# Fitting a nanobody to a DUF6966 domain-containing protein

A surface that mixes charged side chains, hydrophobic groups and exposed backbone asks for several kinds of chemistry at once. The site on this DUF6966 domain-containing protein combined helices bearing lysine, arginine and tryptophan with a glycine-rich loop. A binder had to cover the nonpolar groups while supplying partners for any polar groups it removed from water.

Target sequence: MYIEKLEELIALLRKAEADNWAEWFNLAKQYYIDGKYEKSYRKVLGAYGGMGNFNDVYWRLPEHDEKRHDFLKSEVWKIAKKALESY

Starting nanobody (VHH) sequence: QVQLQESGGGLVQPGGSLRLSCAASGFISDDDILSWVRQAPGEGREWVSSINIDGNLKFYAKSVKGRFTIARDNVKNTLYLLMDSLKSDDTAVYYCAKKELTRDGYNESWGQGTQVTVSS

Structure prediction before any mutation:
Amino acid sequence: MYIEKLEELIALLRKAEADNWAEWFNLAKQYYIDGKYEKSYRKVLGAYGGMGNFNDVYWRLPEHDEKRHDFLKSEVWKIAKKALESY
Amino acid sequence: QVQLQESGGGLVQPGGSLRLSCAASGFISDDDILSWVRQAPGEGREWVSSINIDGNLKFYAKSVKGRFTIARDNVKNTLYLLMDSLKSDDTAVYYCAKKELTRDGYNESWGQGTQVTVSS
Repeated sequence: MYIEKLEELIALLRKAEADNWAEWFNLAKQYYIDGKYEKSYRKVLGAYGGMGNFNDVYWRLPEHDEKRHDFLKSEVWKIAKKALESY
Repeated sequence: QVQLQESGGGLVQPGGSLRLSCAASGFISDDDILSWVRQAPGEGREWVSSINIDGNLKFYAKSVKGRFTIARDNVKNTLYLLMDSLKSDDTAVYYCAKKELTRDGYNESWGQGTQVTVSS
């Protein structure tokens, strides 16, 4: 579920001390909770691709958390991308 | 569409400070990301700092964190980069850029750049 995946991703980002990215995804979560679904999905996708994107973040996670983070990053992107195709 | 124009570059001594400005004309959405990117002679472009419009979230490259500050003036529609403790390694052309999300990806808009030279 989109919200559940967002919450887990936010927790991993805070564990990695990437608090500004954690807040970025927290804003996306809050948009969804407020019924602003398209804005939530666009916010998520704004973290991927181009300069200063999510992939420029330094990671200091244990290996199992890194694998979980990679999975969640991919899943959140897929959900948001698919959802925006209907708009 | 938006046009971006940088200014405020110049020659400064090591340890000095400089403030870059990027005037934006046209619409900037809450979802846009505004960035500073620099290019030293003979090198590729290096991302420096970004700010998002709606969350006032600020992001910095490791090489400038603690020395540079990104800020935005919503009234003037202007992006700033305050550079402190400048080093010779900071010598580059500094570009202002905007990233906007599209249905199939993203678009980037770039300014023409302003030269910063840190030399004793």

All structures and binding outcomes here were computational predictions, and none was measured. Residues are numbered sequentially along each chain, not by an antibody scheme.

In the starting model, the binder's CDR1 loop paired D30 with target K39 and set I33 against target W24. In CDR2, N52, L57 and F59 gathered around the same tryptophan, while D54 reached target Y31 and K43. In CDR3, K99, Y106 and E108 hydrogen-bonded to backbone in and beside the target's glycine-rich loop, and framework residues W47 and W110 lay against target M51.

Each round began from the best design so far, and its substitutions were kept only if computed binding went up.

## Round 1: F59Y and R103F

The variant carrying F59Y and R103F underperformed the starting design in silico. Binder F59 had rested against target N20, W21 and W24, while R103 in CDR3 had hydrogen-bonded to target K81, E85 and Y87. Tyrosine added a hydroxyl and phenylalanine removed side-chain donors, but the variant could not be placed reliably enough to show which mattered.

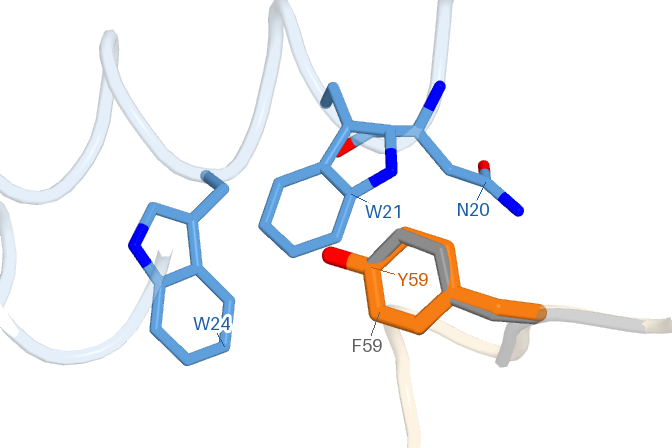
F59Y overlaid on the earlier design's pose, with the old side chain gray, the new one orange and target N20, W21 and W24 blue. Each close-up shows one of several predicted models, with close polar atoms joined by dashes; the discussion ignores those that don't recur across predictions.

## Round 2: N52W, L57S, K99H and R103W

With N52W, L57S, K99H and R103W, computed binding went down. Binder N52 and L57 had flanked target W24, and K99 had bonded to the backbone of target G46 and G49. Histidine may have lacked lysine's reach, and serine offered less nonpolar surface than leucine, although no dependable complex emerged to test either idea.

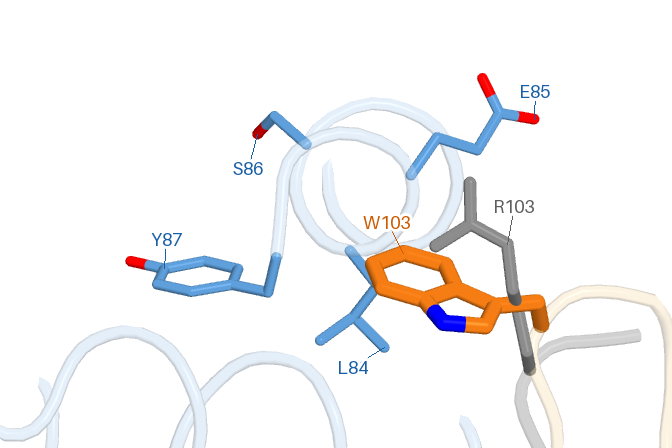
Binder R103W with target L84, E85, S86 and Y87.

## Round 3: L57K and Y106I

Pairing L57K with Y106I lowered computed binding. Binder L57 had leaned on target E23 and W24, while Y106 had covered target G49 and G50 and bonded to the latter's backbone. The new geometry was uncertain, but branched isoleucine may have fitted the exposed glycines less well than a flat ring.

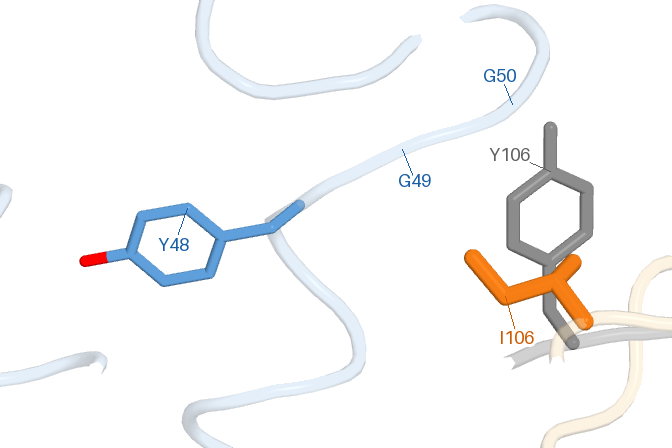
Binder Y106I overlaid on the earlier pose, beside target Y48, G49 and G50.

## Round 4: N52R and E108R

N52R and E108R together underperformed in silico. The original side chains had met target W24 and the backbone of target M51, respectively, and neither arginine could be located with confidence. Reversing the charge at binder position 108 also replaced a hydrogen-bond acceptor with a donor, plausibly a poor match for a backbone NH.

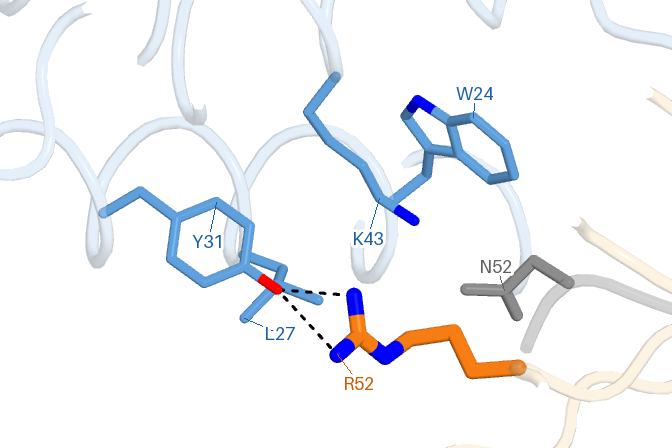
Binder N52R among target W24, L27, Y31 and K43.

## Round 5: D30E, N52I, G55K and E108Y

Computed binding fell with D30E, N52I, G55K and E108Y. The set altered the binder's partners for target K39, W24 and M51, and put a long lysine where G55 had only grazed target L27. Without a trustworthy arrangement, the loss could not be assigned to any one substitution.

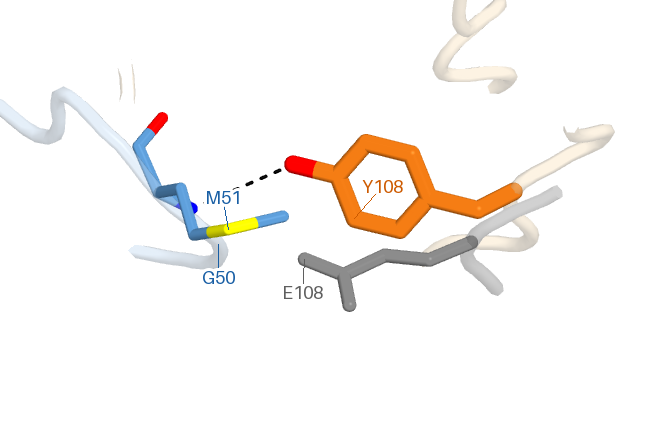
Binder E108Y beside target G50 and M51.

## Round 6: D31Q, I33L, S50H and F59A

The combination of D31Q, I33L, S50H and F59A underperformed in silico, and its contacts were unresolved. Alanine removed the ring that had covered target N20, W21 and W24. Lost charge near target K39 and R42, or histidine's bulk near target G52, could also have contributed.

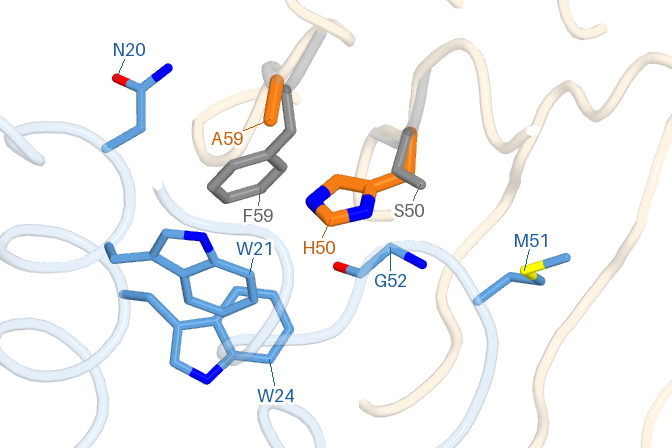
Binder F59A and S50H overlaid on the earlier pose, with target N20, W21, W24, M51 and G52.

## Round 7: G55A and R103M

G55A and R103M left computed binding about the same, so the starting design stayed. Binder A55 skimmed target L27 as glycine had. M103 gave up arginine's hydrogen bonds for a faint contact with target K81, and binder D30 lost its salt bridge to target K39. Those interactions therefore seemed dispensable in this setting.

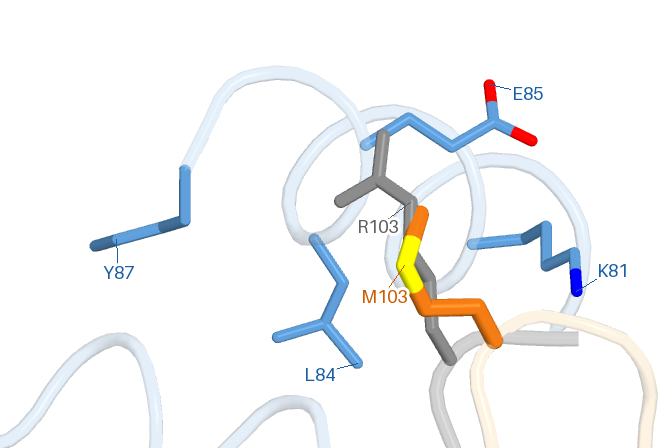
Binder R103M with target K81, L84, E85 and Y87.

## Round 8: D31E and E108Y

With D31E and E108Y, computed binding went up sharply, and this became the best design so far. Binder D31 had scarcely reached target K39 and R42. Glutamate, one methylene longer, lay against both and formed a salt bridge with R42. Binder Y108 retained a hydrogen bond to the backbone of target M51 and added contact with target G50, while R103 lost its bond to target E85.

Either substitution could have driven the gain. E108Y had also been in the losing set of round 5, a reminder that a group's result does not judge each member.

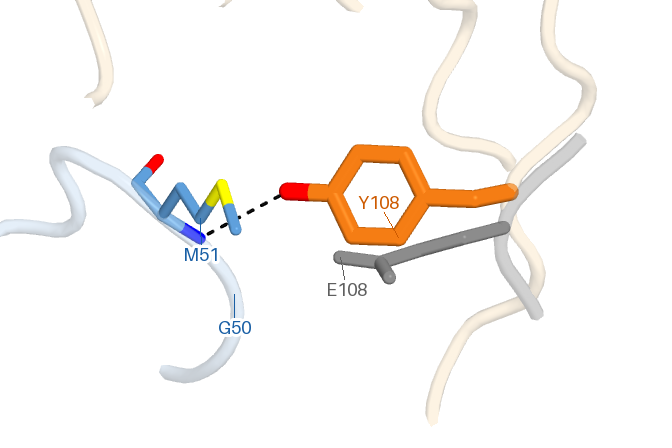
Binder E108Y with target loop residues G50 and M51.

## Round 9: F59Y and L101M

Adding F59Y and L101M sent computed binding far down. Binder F59 had occupied the patch around target W21, and L101 in CDR3 had nestled against target R42 and L45. No reliable placement was found. This second loss involving F59Y suggested that its hydroxyl was unwelcome, though the flexible methionine remained a possible cause.

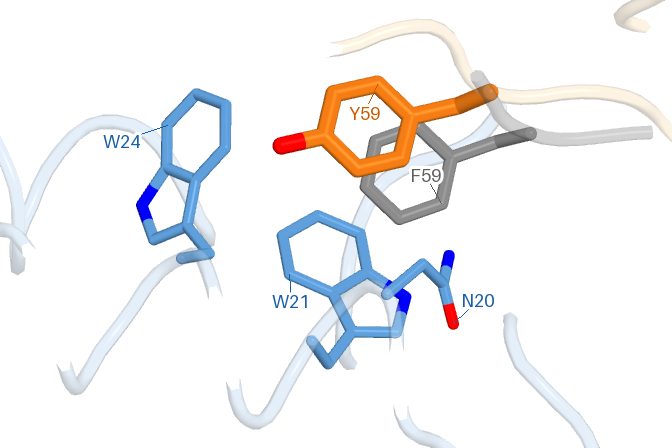
Binder F59Y beside target N20, W21 and W24.

## Round 10: I33V, N52F, L101F and Y106N

The I33V, N52F, L101F and Y106N variant underperformed heavily in silico. In the best design so far, binder N52 touched target W24 and hydrogen-bonded to target K43, a bond phenylalanine's side chain could not make. Valine and asparagine also offered less surface to target W24 and the glycine-rich loop. These were possible costs only, since the new interface was poorly defined.

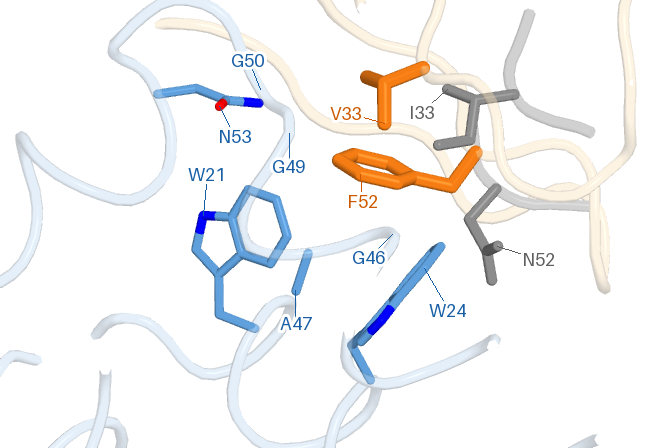
Binder N52F and I33V with target W21, W24 and nearby residues including G46, G49 and G50.

## Round 11: E31Q, N52W, L57H and F59M

E31Q, N52W, L57H and F59M brought a steep drop in computed binding. Glutamine neutralized the binder's salt-bridge partner for target R42, while the other substitutions reshaped the CDR2 surface facing target W24. Either disturbance might have sufficed, and the prediction settled on no credible complex.

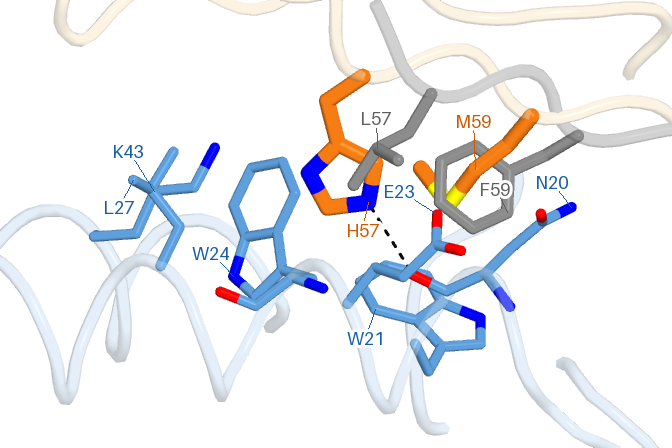
Binder L57H and F59M with target N20, W21, E23, W24, L27 and K43.

## Round 12: S29R and I33L

S29R with I33L outperformed the best design so far in silico, and both were kept. Binder L33 met target W24 as isoleucine had. S29 had made no steady contact, and R29 now sat near target R42, a pairing of like charges that did not explain the gain.

The benefit may have been indirect. Binder D30 left its salt bridge with target K39 and gained hydrogen bonds to target Y31 and K43, although binder N52 lost its close contact with target W24 and its bond to K43.

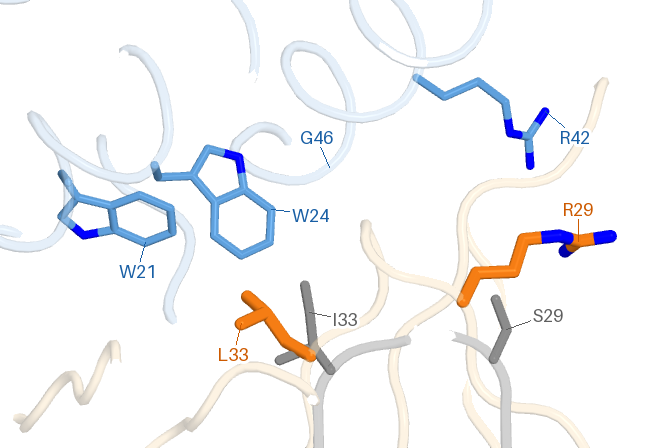
Binder I33L and S29R with target W21, W24, R42 and G46.

## Round 13: N56T and Y106H

Computed binding was essentially unchanged by N56T and Y106H, and neither was kept. Binder position 56 in CDR2 lost a marginal contact with target N20. H106 preserved tyrosine's fit against target Y48 and G49 and its bond to the Y48 backbone, but not its bond to target L45. Elsewhere, binder R103 regained a bond to target K81 and K99 lost one to target Y48. A smaller polar ring appeared adequate.

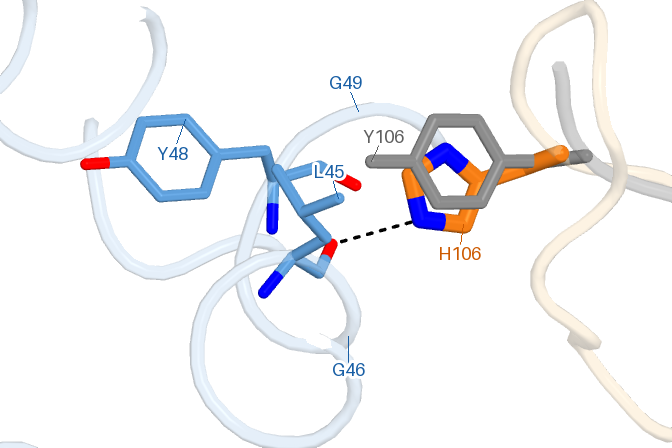
Binder Y106H with target L45, G46, Y48 and G49.

## Round 14: R29N and D30N

R29N and D30N underperformed by a wide margin in silico. Binder D30 had by then settled against target Y31 and K43, with a salt bridge to the lysine. Asparagine kept a similar shape without the charge, which may have outweighed any relief from removing R29 near target R42. The variant's position was too uncertain to confirm this.

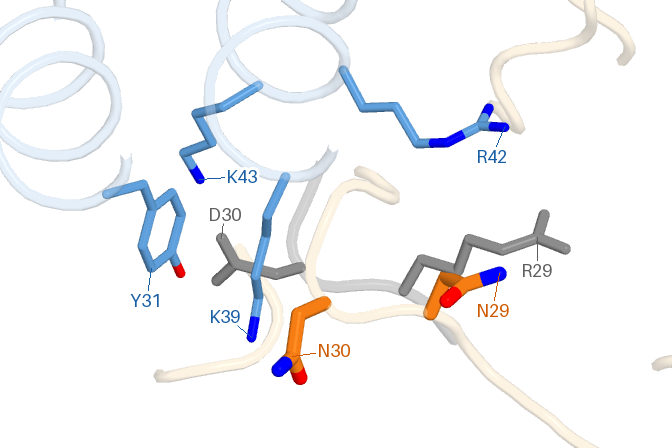
Binder D30N and R29N with target Y31, K39, R42 and K43.

## Round 15: E31D, K58A, K99T and Y106W

After E31D, K58A, K99T and Y106W, computed binding fell markedly, with no convincing binding geometry. Binder K99 had reached the backbone of target G46, Y48 and G49, a span that threonine probably could not cover. A bulkier ring at binder position 106 or a shorter acid facing target R42 may have added to the cost.

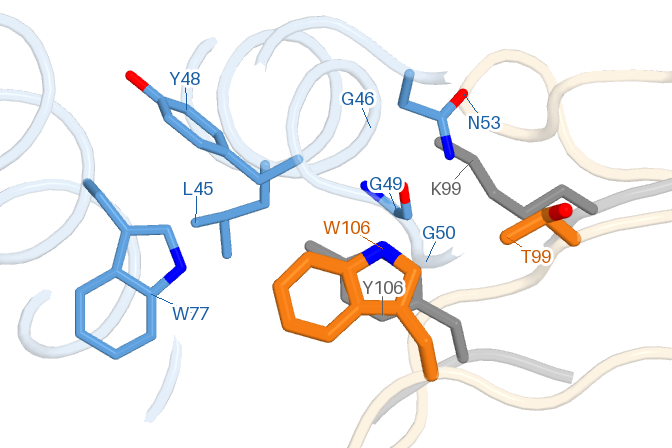
Binder Y106W and K99T with target L45, G46, Y48, G49, G50, N53 and W77.

## Round 16: I28L, N52D, Y106H and N107S

I28L, N52D, Y106H and N107S raised computed binding, and all were carried forward. Compared with tyrosine, binder H106 shifted its hydrogen bonding from the backbone of target L45 and Y48 to that of Y48 and G50, lying over G49 and G50. Binder positions 28 and 107 made no steady contact before or after, and D52 only brushed target W24, as N52 had.

Binder R29 and D30 gained contact with target R42 and K39, respectively, and R103 bonded to target K81, while K99 lost its bond to target Y48. The added negative charge may have suited the nearby basic helix, but no substitution was isolated.

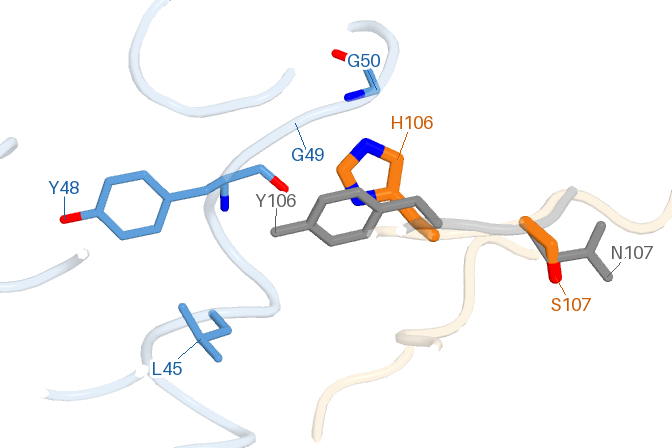
Binder Y106H and N107S with target L45, Y48, G49 and G50.

## Round 17: E31D and R103L

The E31D and R103L variant greatly underperformed in silico. Contacts at the substituted positions did not explain this: binder D31 kept the salt bridge to target R42, and L103 kept the backbone bond to target K81. However, binder D30 switched its salt bridge from target K43 to K39, so shortening its neighbour may have unsettled CDR1.

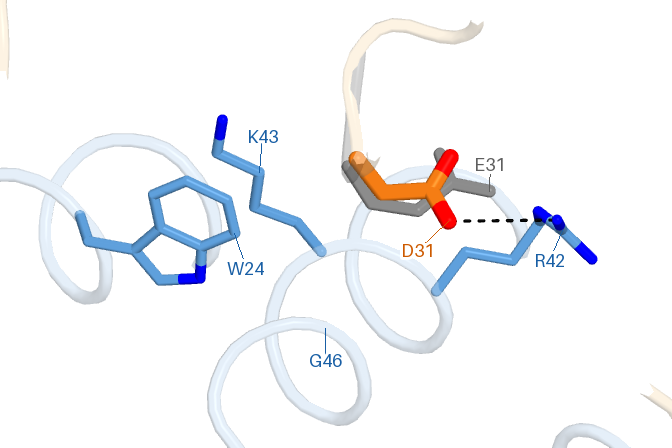
Binder E31D with target W24, R42, K43 and G46.

## Round 18: E31T, F59Y, G105F and Y108W

Computed binding dropped steeply with E31T, F59Y, G105F and Y108W. Threonine removed the acid facing target R42, and the other substitutions added bulk near target W21, K81 and M51, respectively. Lost charge pairing and crowding were both plausible, but the modelled complex was too doubtful to separate them.

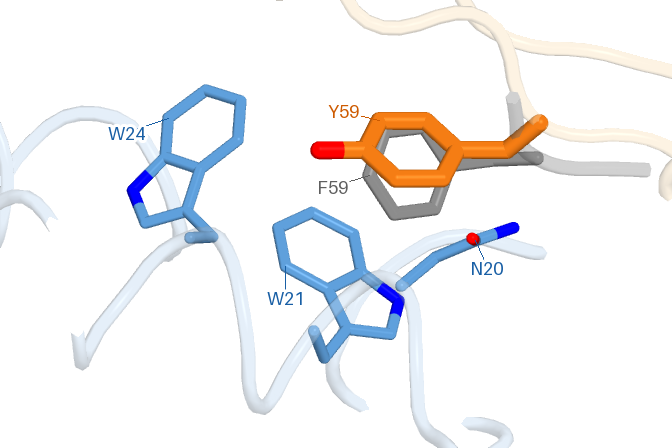
Binder F59Y with target N20, W21 and W24.

## Round 19: R29Y and F59K

R29Y and F59K strongly underperformed the best design so far in silico. Binder R29 had lain along target R42, and F59 against target N20 and W21. The new contacts could not be established, though burying a charged lysine in place of a nonpolar ring would be expected to cost energy.

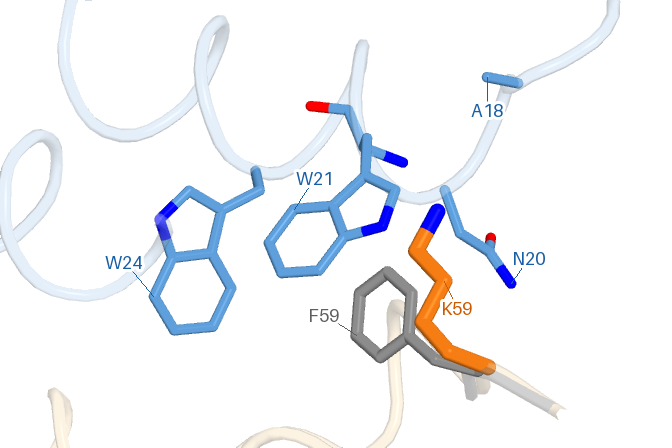
Binder F59K overlaid on the earlier pose, with target A18, N20, W21 and W24.

## The overall best design

The design from round 16 was the best overall and far outperformed the start in silico, with moderate confidence in its predicted interface. It carried I28L, S29R, D31E, I33L, N52D, Y106H, N107S and E108Y.

Final sequence: QVQLQESGGGLVQPGGSLRLSCAASGFLRDEDLLSWVRQAPGEGREWVSSIDIDGNLKFYAKSVKGRFTIARDNVKNTLYLLMDSLKSDDTAVYYCAKKELTRDGHSYSWGQGTQVTVSS

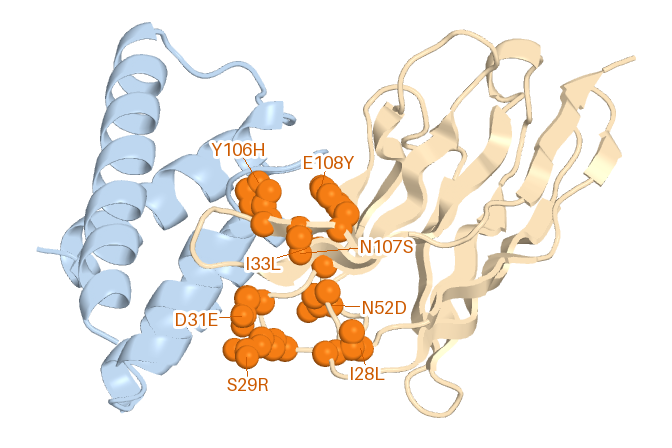
The whole final complex, with the target pale blue, the binder pale orange and side chains that differ from the start as orange spheres.

## What this target wants from a binder

Because substitutions always came in groups, preferences at single positions remained inferences. At the target's basic helix, the predictions favored acids of suitable length: binder D30 facing target Y31 and K43, and E31 reaching target R42. Binder L101 supplied nonpolar contact with target R42 and L45.

Along the glycine-rich loop, they favored side chains able to hydrogen-bond to backbone: a long lysine at binder position 99, histidine or tyrosine at 106, and tyrosine at 108. Framework V37, W47 and W110 gave target M51 a hydrophobic surround.

Around target N20, W21 and W24, they favored nonpolar cover from binder L33, L57 and F59, with the backbone of K58 bonding to N20. Arginine at binder position 103 seemed less essential, since a variant with methionine there held level.

The predictions argued against replacing binder F59, even with tyrosine, or replacing L57, K99 or L101. They also disfavored variants that neutralized D30 or E31, shortened E31, removed the ring at position 106, or put a large or hydrophobic side chain at position 52.